The target is uS8, an archaeal protein of the small ribosomal subunit. Its binding site combines helices and strands with several loops, and the binder is an 82-residue miniprotein with three helices.

Target sequence: MQHDTLSDALSSINNAARQGKTHAMISPTSDLVKNVLIQLQQLGYIGVFELVEDGQGGKFKVEVKPQINECQPIKPNFAVGNDEFEKWAKRYLPAQGFGEILVTTSQGVMTHSKARKEDVGGKLLGYVY

Starting binder: GIRRIDPKMSKKYRELLEELKPKTKEGKEFVKAFLELLDVMAEGIDEDDPERNKKYREAFENHHEKAKAFIEMKLREEERQQ

Predicted structure:
Amino acid sequence: MQHDTLSDALSSINNAARQGKTHAMISPTSDLVKNVLIQLQQLGYIGVFELVEDGQGGKFKVEVKPQINECQPIKPNFAVGNDEFEKWAKRYLPAQGFGEILVTTSQGVMTHSKARKEDVGGKLLGYVY
Amino acid sequence: GIRRIDPKMSKKYRELLEELKPKTKEGKEFVKAFLELLDVMAEGIDEDDPERNKKYREAFENHHEKAKAFIEMKLREEERQQ
Repeated sequence: MQHDTLSDALSSINNAARQGKTHAMISPTSDLVKNVLIQLQQLGYIGVFELVEDGQGGKFKVEVKPQINECQPIKPNFAVGNDEFEKWAKRYLPAQGFGEILVTTSQGVMTHSKARKEDVGGKLLGYVY
Repeated sequence: GIRRIDPKMSKKYRELLEELKPKTKEGKEFVKAFLELLDVMAEGIDEDDPERNKKYREAFENHHEKAKAFIEMKLREEERQQ
């Protein structure tokens, strides 16, 4: 039973990484999931991903890179100000410099490091390291 | 085939771990577990090699447990200061 599309996607990536798999299959798809995958790709945690047609809205086939140590959703999706990101980073990331929190903002999905630089707040989506 | 961690990312993590210099048991265990996982990732991951994959999975789970303990210890310390 699927309750949260993005949470399921991040968990699937983490499970594939934990098991040493080369790919994760993610369904259903959404624009939010796609935008998060773009961030993970830009950060170097996943490789190419492609939409695989299955007659039911498609699935993302995602290349999982061996450098993922942890990839998890953050629930609930707390709304945080641009000056609150380090408080939340301490809760999820093991130390300064290790990884990123993924945030949805008025300017799109980005890392907490970029959100702080851009002086925008947003809602927490997940974290990766 | 065999897949390995990107050397640039491995170097970045190793430098961060070296600078951490933790004084707590949880921090020291986290550093050790993370370095062991990085070593395994550098040696290579192969989902078609059961012994290599078992080594990777064990290192991954150990790192996960030590990271959780380290984070929880630090959060508990901050609560005491509030």

Every structure here is a computed model, and every outcome is a prediction drawn from those models, not a measurement. Each variant makes one or more replacements in the reference, the best binder so far, and is compared with it.

## Variant 1: Y13F

Problem. What does Y13F, in the binder's first helix, do to the starting design?

Solution. Predicted affinity is about the same, so the reference stays. Y13 hydrogen-bonds to target Y45 and lies against target F98. Phenylalanine lacks the hydroxyl and only grazes these residues, so the bond appears dispensable in this design.

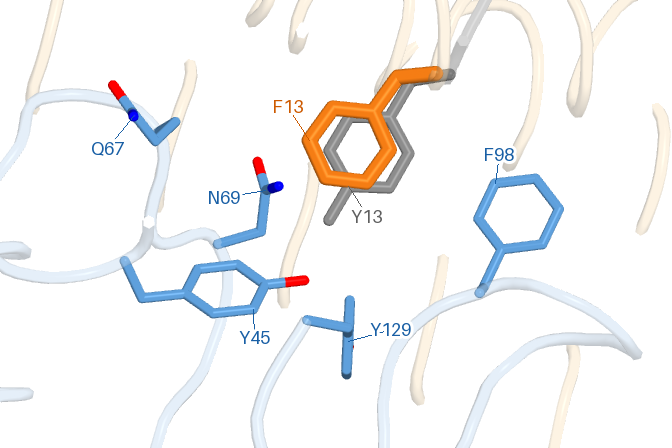
Y13F beside target Y45, Q67, N69, F98 and Y129, with the old side chain gray, the new one orange and target residues blue. Each close-up shows one of several predicted models, with close polar atoms joined by dashes; a bond that most other predictions lack is treated as absent in the text.

## Variant 2: D6A/Y13N

Problem. How does the binder fare with D6A in its opening loop together with Y13N?

Solution. It performs much like the reference in silico and is not adopted. Position 6 only brushes target Q67 with either side chain. The small N13 loses the bond to target Y45 and scarcely reaches F98. Binder F34 also leaves target Y129, but binder K68 gains a salt bridge to target E70 and a hydrogen bond to Y127, which may compensate.

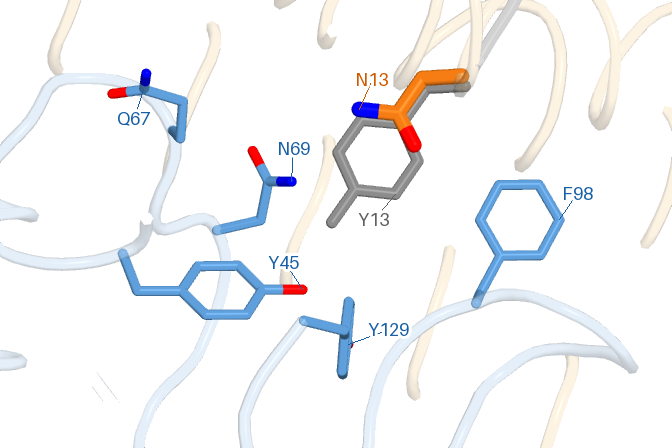
Y13N with target Y45, Q67, N69, F98 and Y129.

## Variant 3: Y13L/K74Y

Problem. What follows from pairing Y13L with K74Y in the third helix?

Solution. The variant underperforms by a wide margin in silico. In the reference, K74 hydrogen-bonds to the backbone of target P94, a bond that a rigid tyrosine might struggle to reproduce. However, the variant cannot be placed reliably on the target, so there are no new contacts to read, and neither replacement can be singled out.

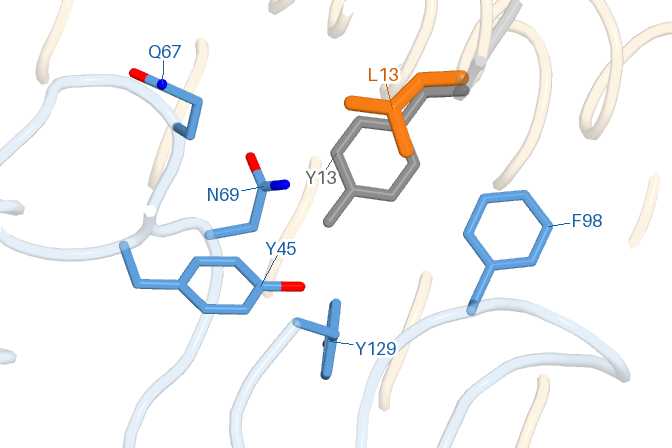
Y13L with target Y45, Q67, N69, F98 and Y129.

## Variant 4: N53M/E61R

Problem. Is N53M/E61R, both in the third helix, expected to help or hurt?

Solution. It is expected to hurt. N53 hydrogen-bonds to the backbone of target Q19, whereas methionine simply rests against G20, although binder R57 picks up a bond to that backbone. E61 forms a salt bridge with target R18, while R61 carries the same charge as R18 and finds no lasting partner. Binder F34, I45 and E47 also lose some packing. Either replacement could be responsible.

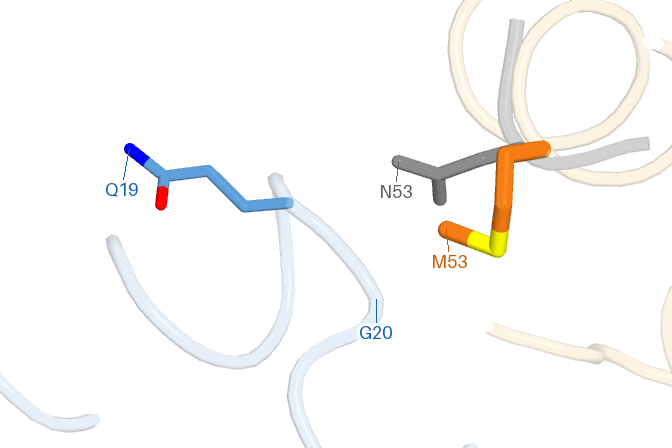
N53M with target Q19 and G20.

## Variant 5: L16A

Problem. What happens when L16A shortens a side chain in the first helix?

Solution. Predicted affinity is lower. Leucine covers both G97 and F98 of the target, while alanine reaches only F98. Binder E61 also stops packing against target R18. The likely cost is reduced nonpolar coverage of the target loop.

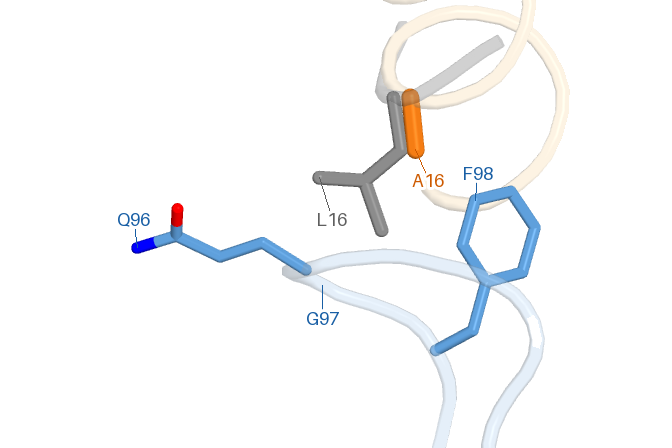
L16A with target Q96, G97 and F98.

## Variant 6: L16I

Problem. How does L16I, which keeps the size but moves the branch, compare with the reference?

Solution. The modelled interface deteriorates. Isoleucine still touches target G97 and F98, but binder M41, Y56 and E61 lose packing against target P66, A17 and R18, respectively. The local contacts do not explain the result. Taken with L16A, it suggests that leucine's particular shape helps seat the binder.

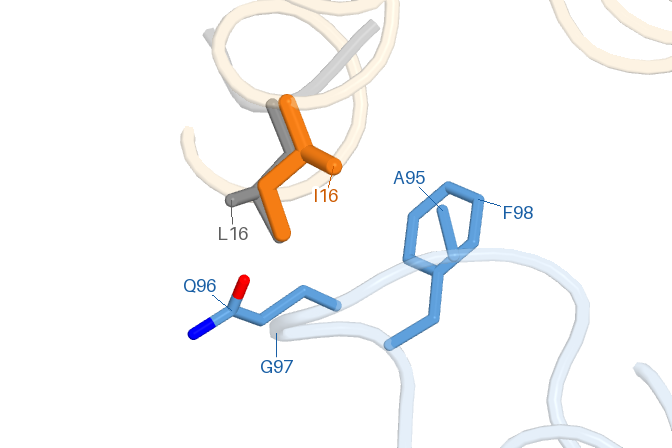
L16I with target A95, Q96, G97 and F98.

## Variant 7: F34H/H64R

Problem. What is the effect of F34H in the second helix combined with H64R in the third?

Solution. The pair underperforms in silico. F34 spans target N69, F98 and Y129, but the smaller, more polar histidine keeps only F98. R64 turns a hydrogen bond with target E70 into a salt bridge, while pressing against the similarly charged target R18. Binder M9, Y56 and E61 lose some packing too. This variant alone cannot separate the two replacements.

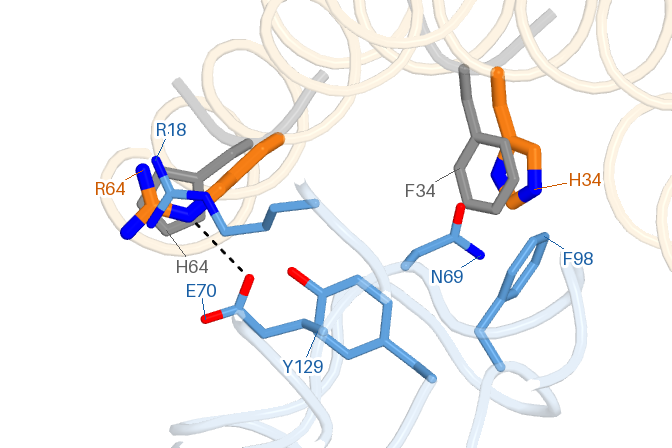
F34H and H64R with target R18, N69, E70, F98 and Y129.

## Variant 8: L75W

Problem. What does a large aromatic ring, introduced by L75W, do in the third helix?

Solution. It is expected to hurt. Tryptophan lies against target R91 just as leucine does, but the salt bridge from binder E78 to target K90 disappears, as does binder M41's packing on target P66. The extra bulk may shift the binder without gaining a new partner.

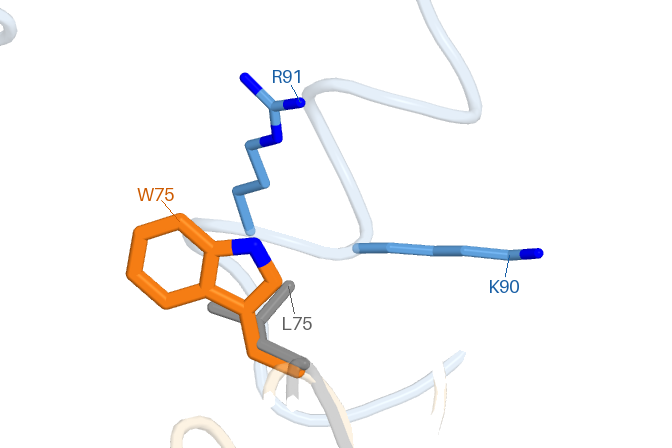
L75W with target K90 and R91.

## Variant 9: H64R

Problem. How does H64R fare alone?

Solution. Predicted affinity is higher, and this variant becomes the reference. Histidine's hydrogen bond to target E70 gives way to a salt bridge, which apparently outweighs the nearby positive charge of target R18. Binder H63 gains a hydrogen bond to target Y129, while binder Y56 loses packing on target A17. The result points to F34H as the liability in variant 7.

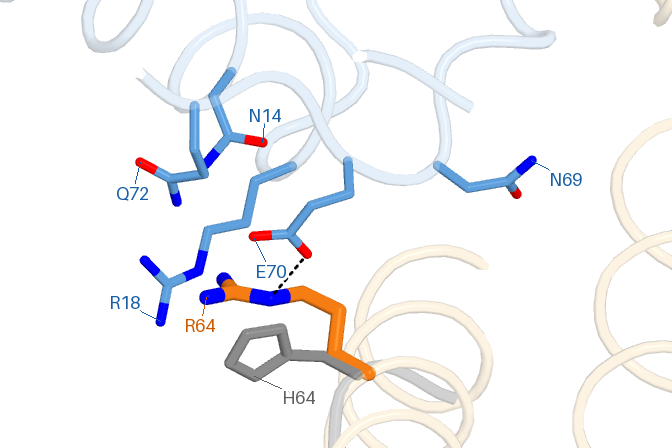
H64R with target N14, R18, N69, E70 and Q72.

## Variant 10: Y13F

Problem. What does Y13F do now that the reference carries R64?

Solution. Predicted affinity is much lower. F13 stays against target F98 but cannot bond to Y45. Binder H63 also loses its hydrogen bond and packing with target Y129, although binder L20 gains contact with target A95. The same replacement was neutral in variant 1, so the missing hydroxyl is not a full explanation. Its value seems to depend on the rest of the interface.

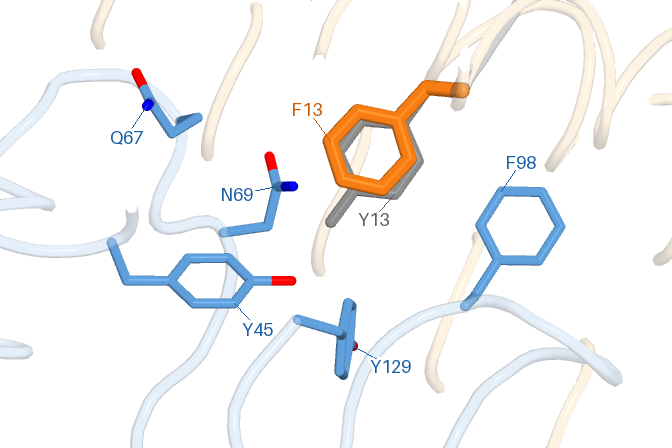
Y13F with target Y45, Q67, N69, F98 and Y129.

## Variant 11: R3Q

Problem. How does the interface respond to R3Q in the binder's opening loop?

Solution. The modelled interface deteriorates. R3 hydrogen-bonds to the backbone of target G20, K21 and V64, and of these glutamine retains only K21. Packing against target T22 and P66 survives, and binder F30 gains contact with target F98. Arginine's long reach and branched group of hydrogen-bond donors probably suit this cluster of backbone carbonyls better.

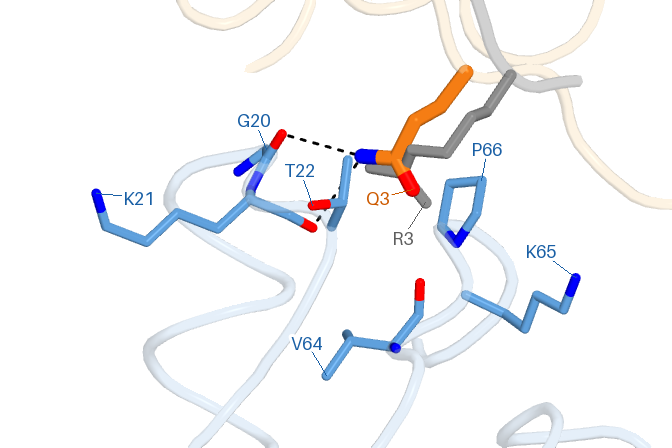
R3Q with target G20, K21, T22, V64, K65 and P66.

## Variant 12: F30L/E47R

Problem. What comes of F30L in the second helix with E47R in the loop that follows it?

Solution. Predicted affinity falls sharply, and no dependable bound arrangement emerges. In the reference, F30 rests on target P94, while E47 lies along target K21 and bonds to the backbone of T22. Losing the ring on the proline or placing a positive charge beside the lysine could each be costly, but their effects cannot be separated.

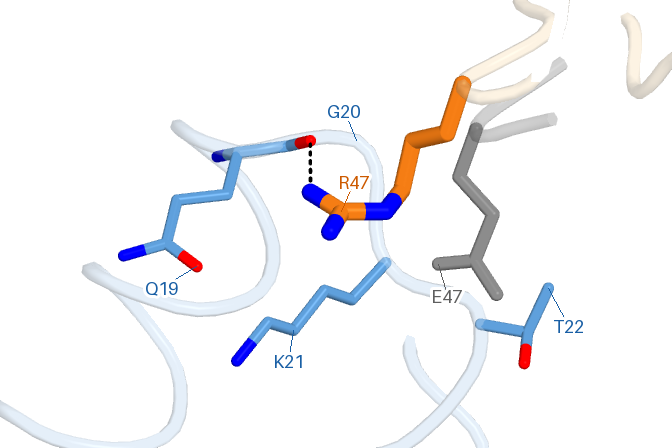
E47R with target Q19, G20, K21 and T22.

## Variant 13: R57N/R64L

Problem. What happens when R57N/R64L removes two arginines from the third helix?

Solution. The variant underperforms in silico. R57 lies against target Q19, which the shorter asparagine hardly reaches. L64 touches target E70 but cannot form a salt bridge. Binder R3 also loses its hold on target V64 and P66, and binder I45 leaves target G20. The outcome fits a useful charge pair at position 64, though R57N may contribute.

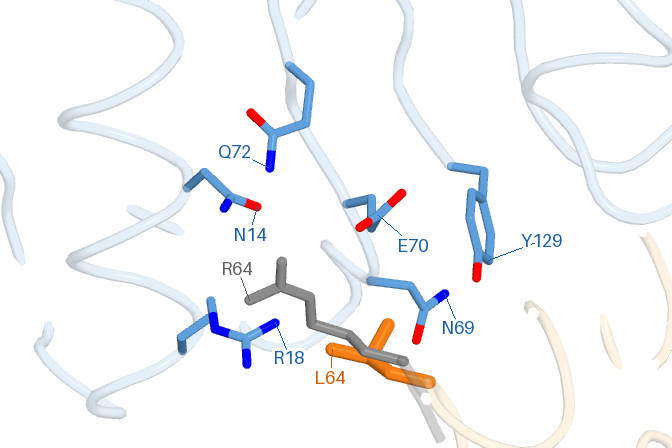
R64L with target N14, R18, N69, E70, Q72 and Y129.

## Variant 14: I5S/M41K

Problem. How does the binder fare with I5S in the opening loop and M41K in the second helix?

Solution. The modelled interface improves, making this the new reference. M41 only skims the target in the previous reference, whereas lysine hydrogen-bonds to N69 and to the backbone of P66 and I68, and also packs against P66. S5 gives up isoleucine's contact with target Q67, which binder D6 takes over, and binder R64 gains packing on target R18. Lysine's bonds are a plausible source of the gain, but neither replacement is tested alone.

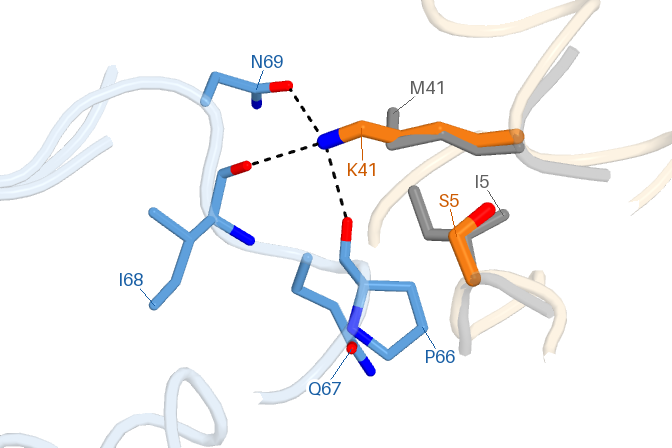
M41K and I5S with target P66, Q67, I68 and N69.

## Variant 15: R4L/A67Q

Problem. What is the effect of R4L in the opening loop with A67Q in the third helix?

Solution. The pair is expected to hurt. Position 4 remains marginal to target P66. Glutamine at binder position 67 adds a hydrogen bond to target Y127, and binder F34, L37 and R64 gain packing. However, binder R3 loses its bond to target V64, while binder M9 and K41 lose packing on target Y45 and P66. The gains may come at the expense of better placed contacts, with neither replacement clearly responsible.

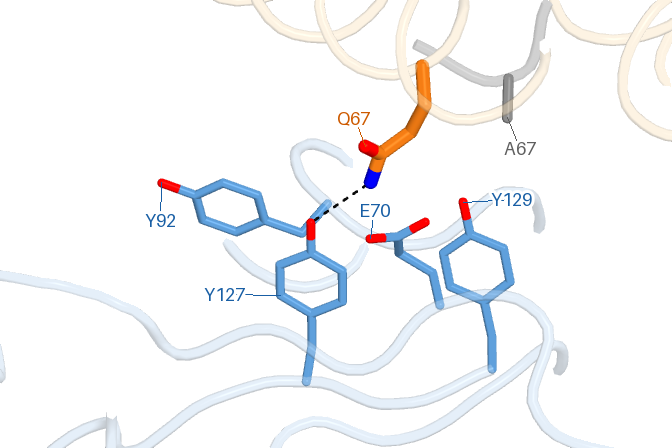
A67Q with target E70, Y92, Y127 and Y129.

## Variant 16: F34M

Problem. What does exchanging a ring for a flexible chain, through F34M, do in the second helix?

Solution. Predicted affinity is essentially unchanged, and the reference stays. Methionine preserves the packing against target N69, F98 and Y129, and binder L20 gains contact with target A95. Alongside the histidine in variant 7, this suggests that nonpolar bulk matters more here than aromaticity.

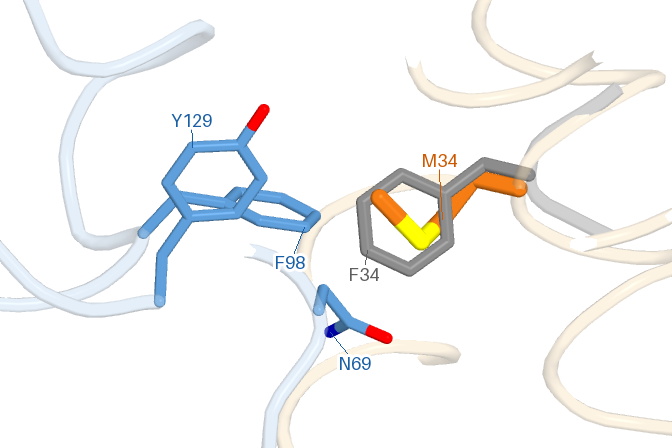
F34M with target N69, F98 and Y129.

## Variant 17: F60E

Problem. How does F60E, which adds a negative charge to the third helix, compare with the reference?

Solution. The two are about level in silico, so F60E is not adopted. Phenylalanine lies against target A17, R18 and N69. Glutamate keeps only R18 and forms a salt bridge with it, but binder E61 loses its own bridge to that residue. Binder H63 and R64 lose some packing, while binder S5 gains some. One charge pair seems merely to substitute for another.

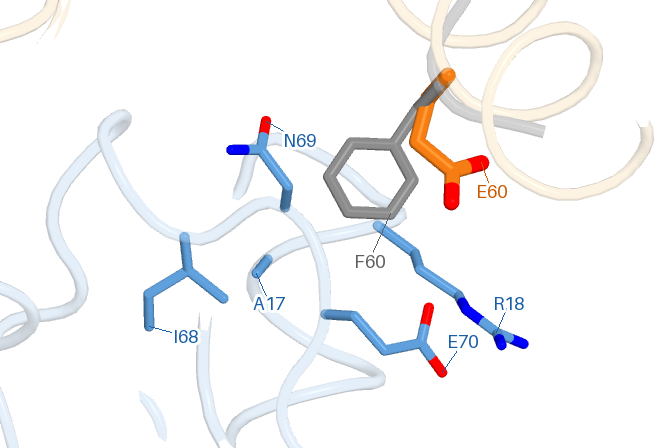
F60E with target A17, R18, I68, N69 and E70.

## What the target favors

The best design is variant 14, which carries I5S/M41K/H64R. It far outperforms the starting binder in silico, and its interface is modelled with confidence.

Final binder: GIRRSDPKMSKKYRELLEELKPKTKEGKEFVKAFLELLDVKAEGIDEDDPERNKKYREAFENHREKAKAFIEMKLREEERQQ

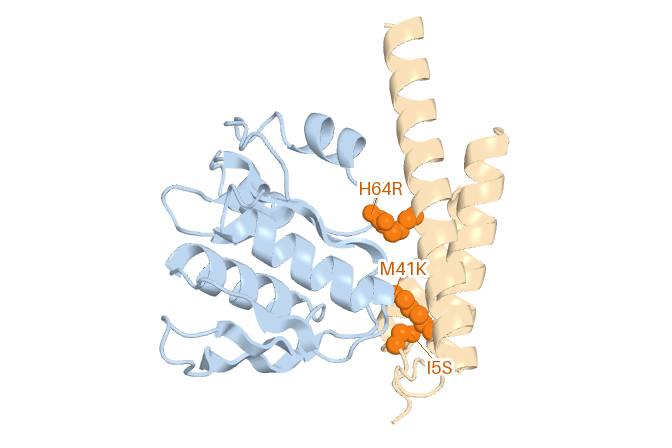
The final complex, with the target pale blue, the binder pale orange and side chains that differ from the start as orange spheres.

The predictions favor nonpolar coverage of the target loop from P94 to F98, supplied by binder L16, L17, F30 and F34. Position 16 prefers leucine to alanine or isoleucine, while position 34 accepts phenylalanine or methionine and appears to disfavor histidine. Tyrosine is the safest choice at position 13, where it bonds to target Y45, although its importance varies with the background.

The polar part of the site favors long, positive side chains in particular places: binder R3 at the backbone of target G20, K21 and V64, binder R64 opposite target E70, and probably binder K41 at target P66, I68 and N69. Opposite target R18, position 60 accepts either phenylalanine or glutamate.

The models argue against tryptophan at binder position 75 and, less firmly because they come from paired replacements, against arginine at 47 or 61, facing target K21 and R18. They also favor retaining binder K74 at the backbone of target P94 and binder E78 opposite target K90, though neither is tested alone.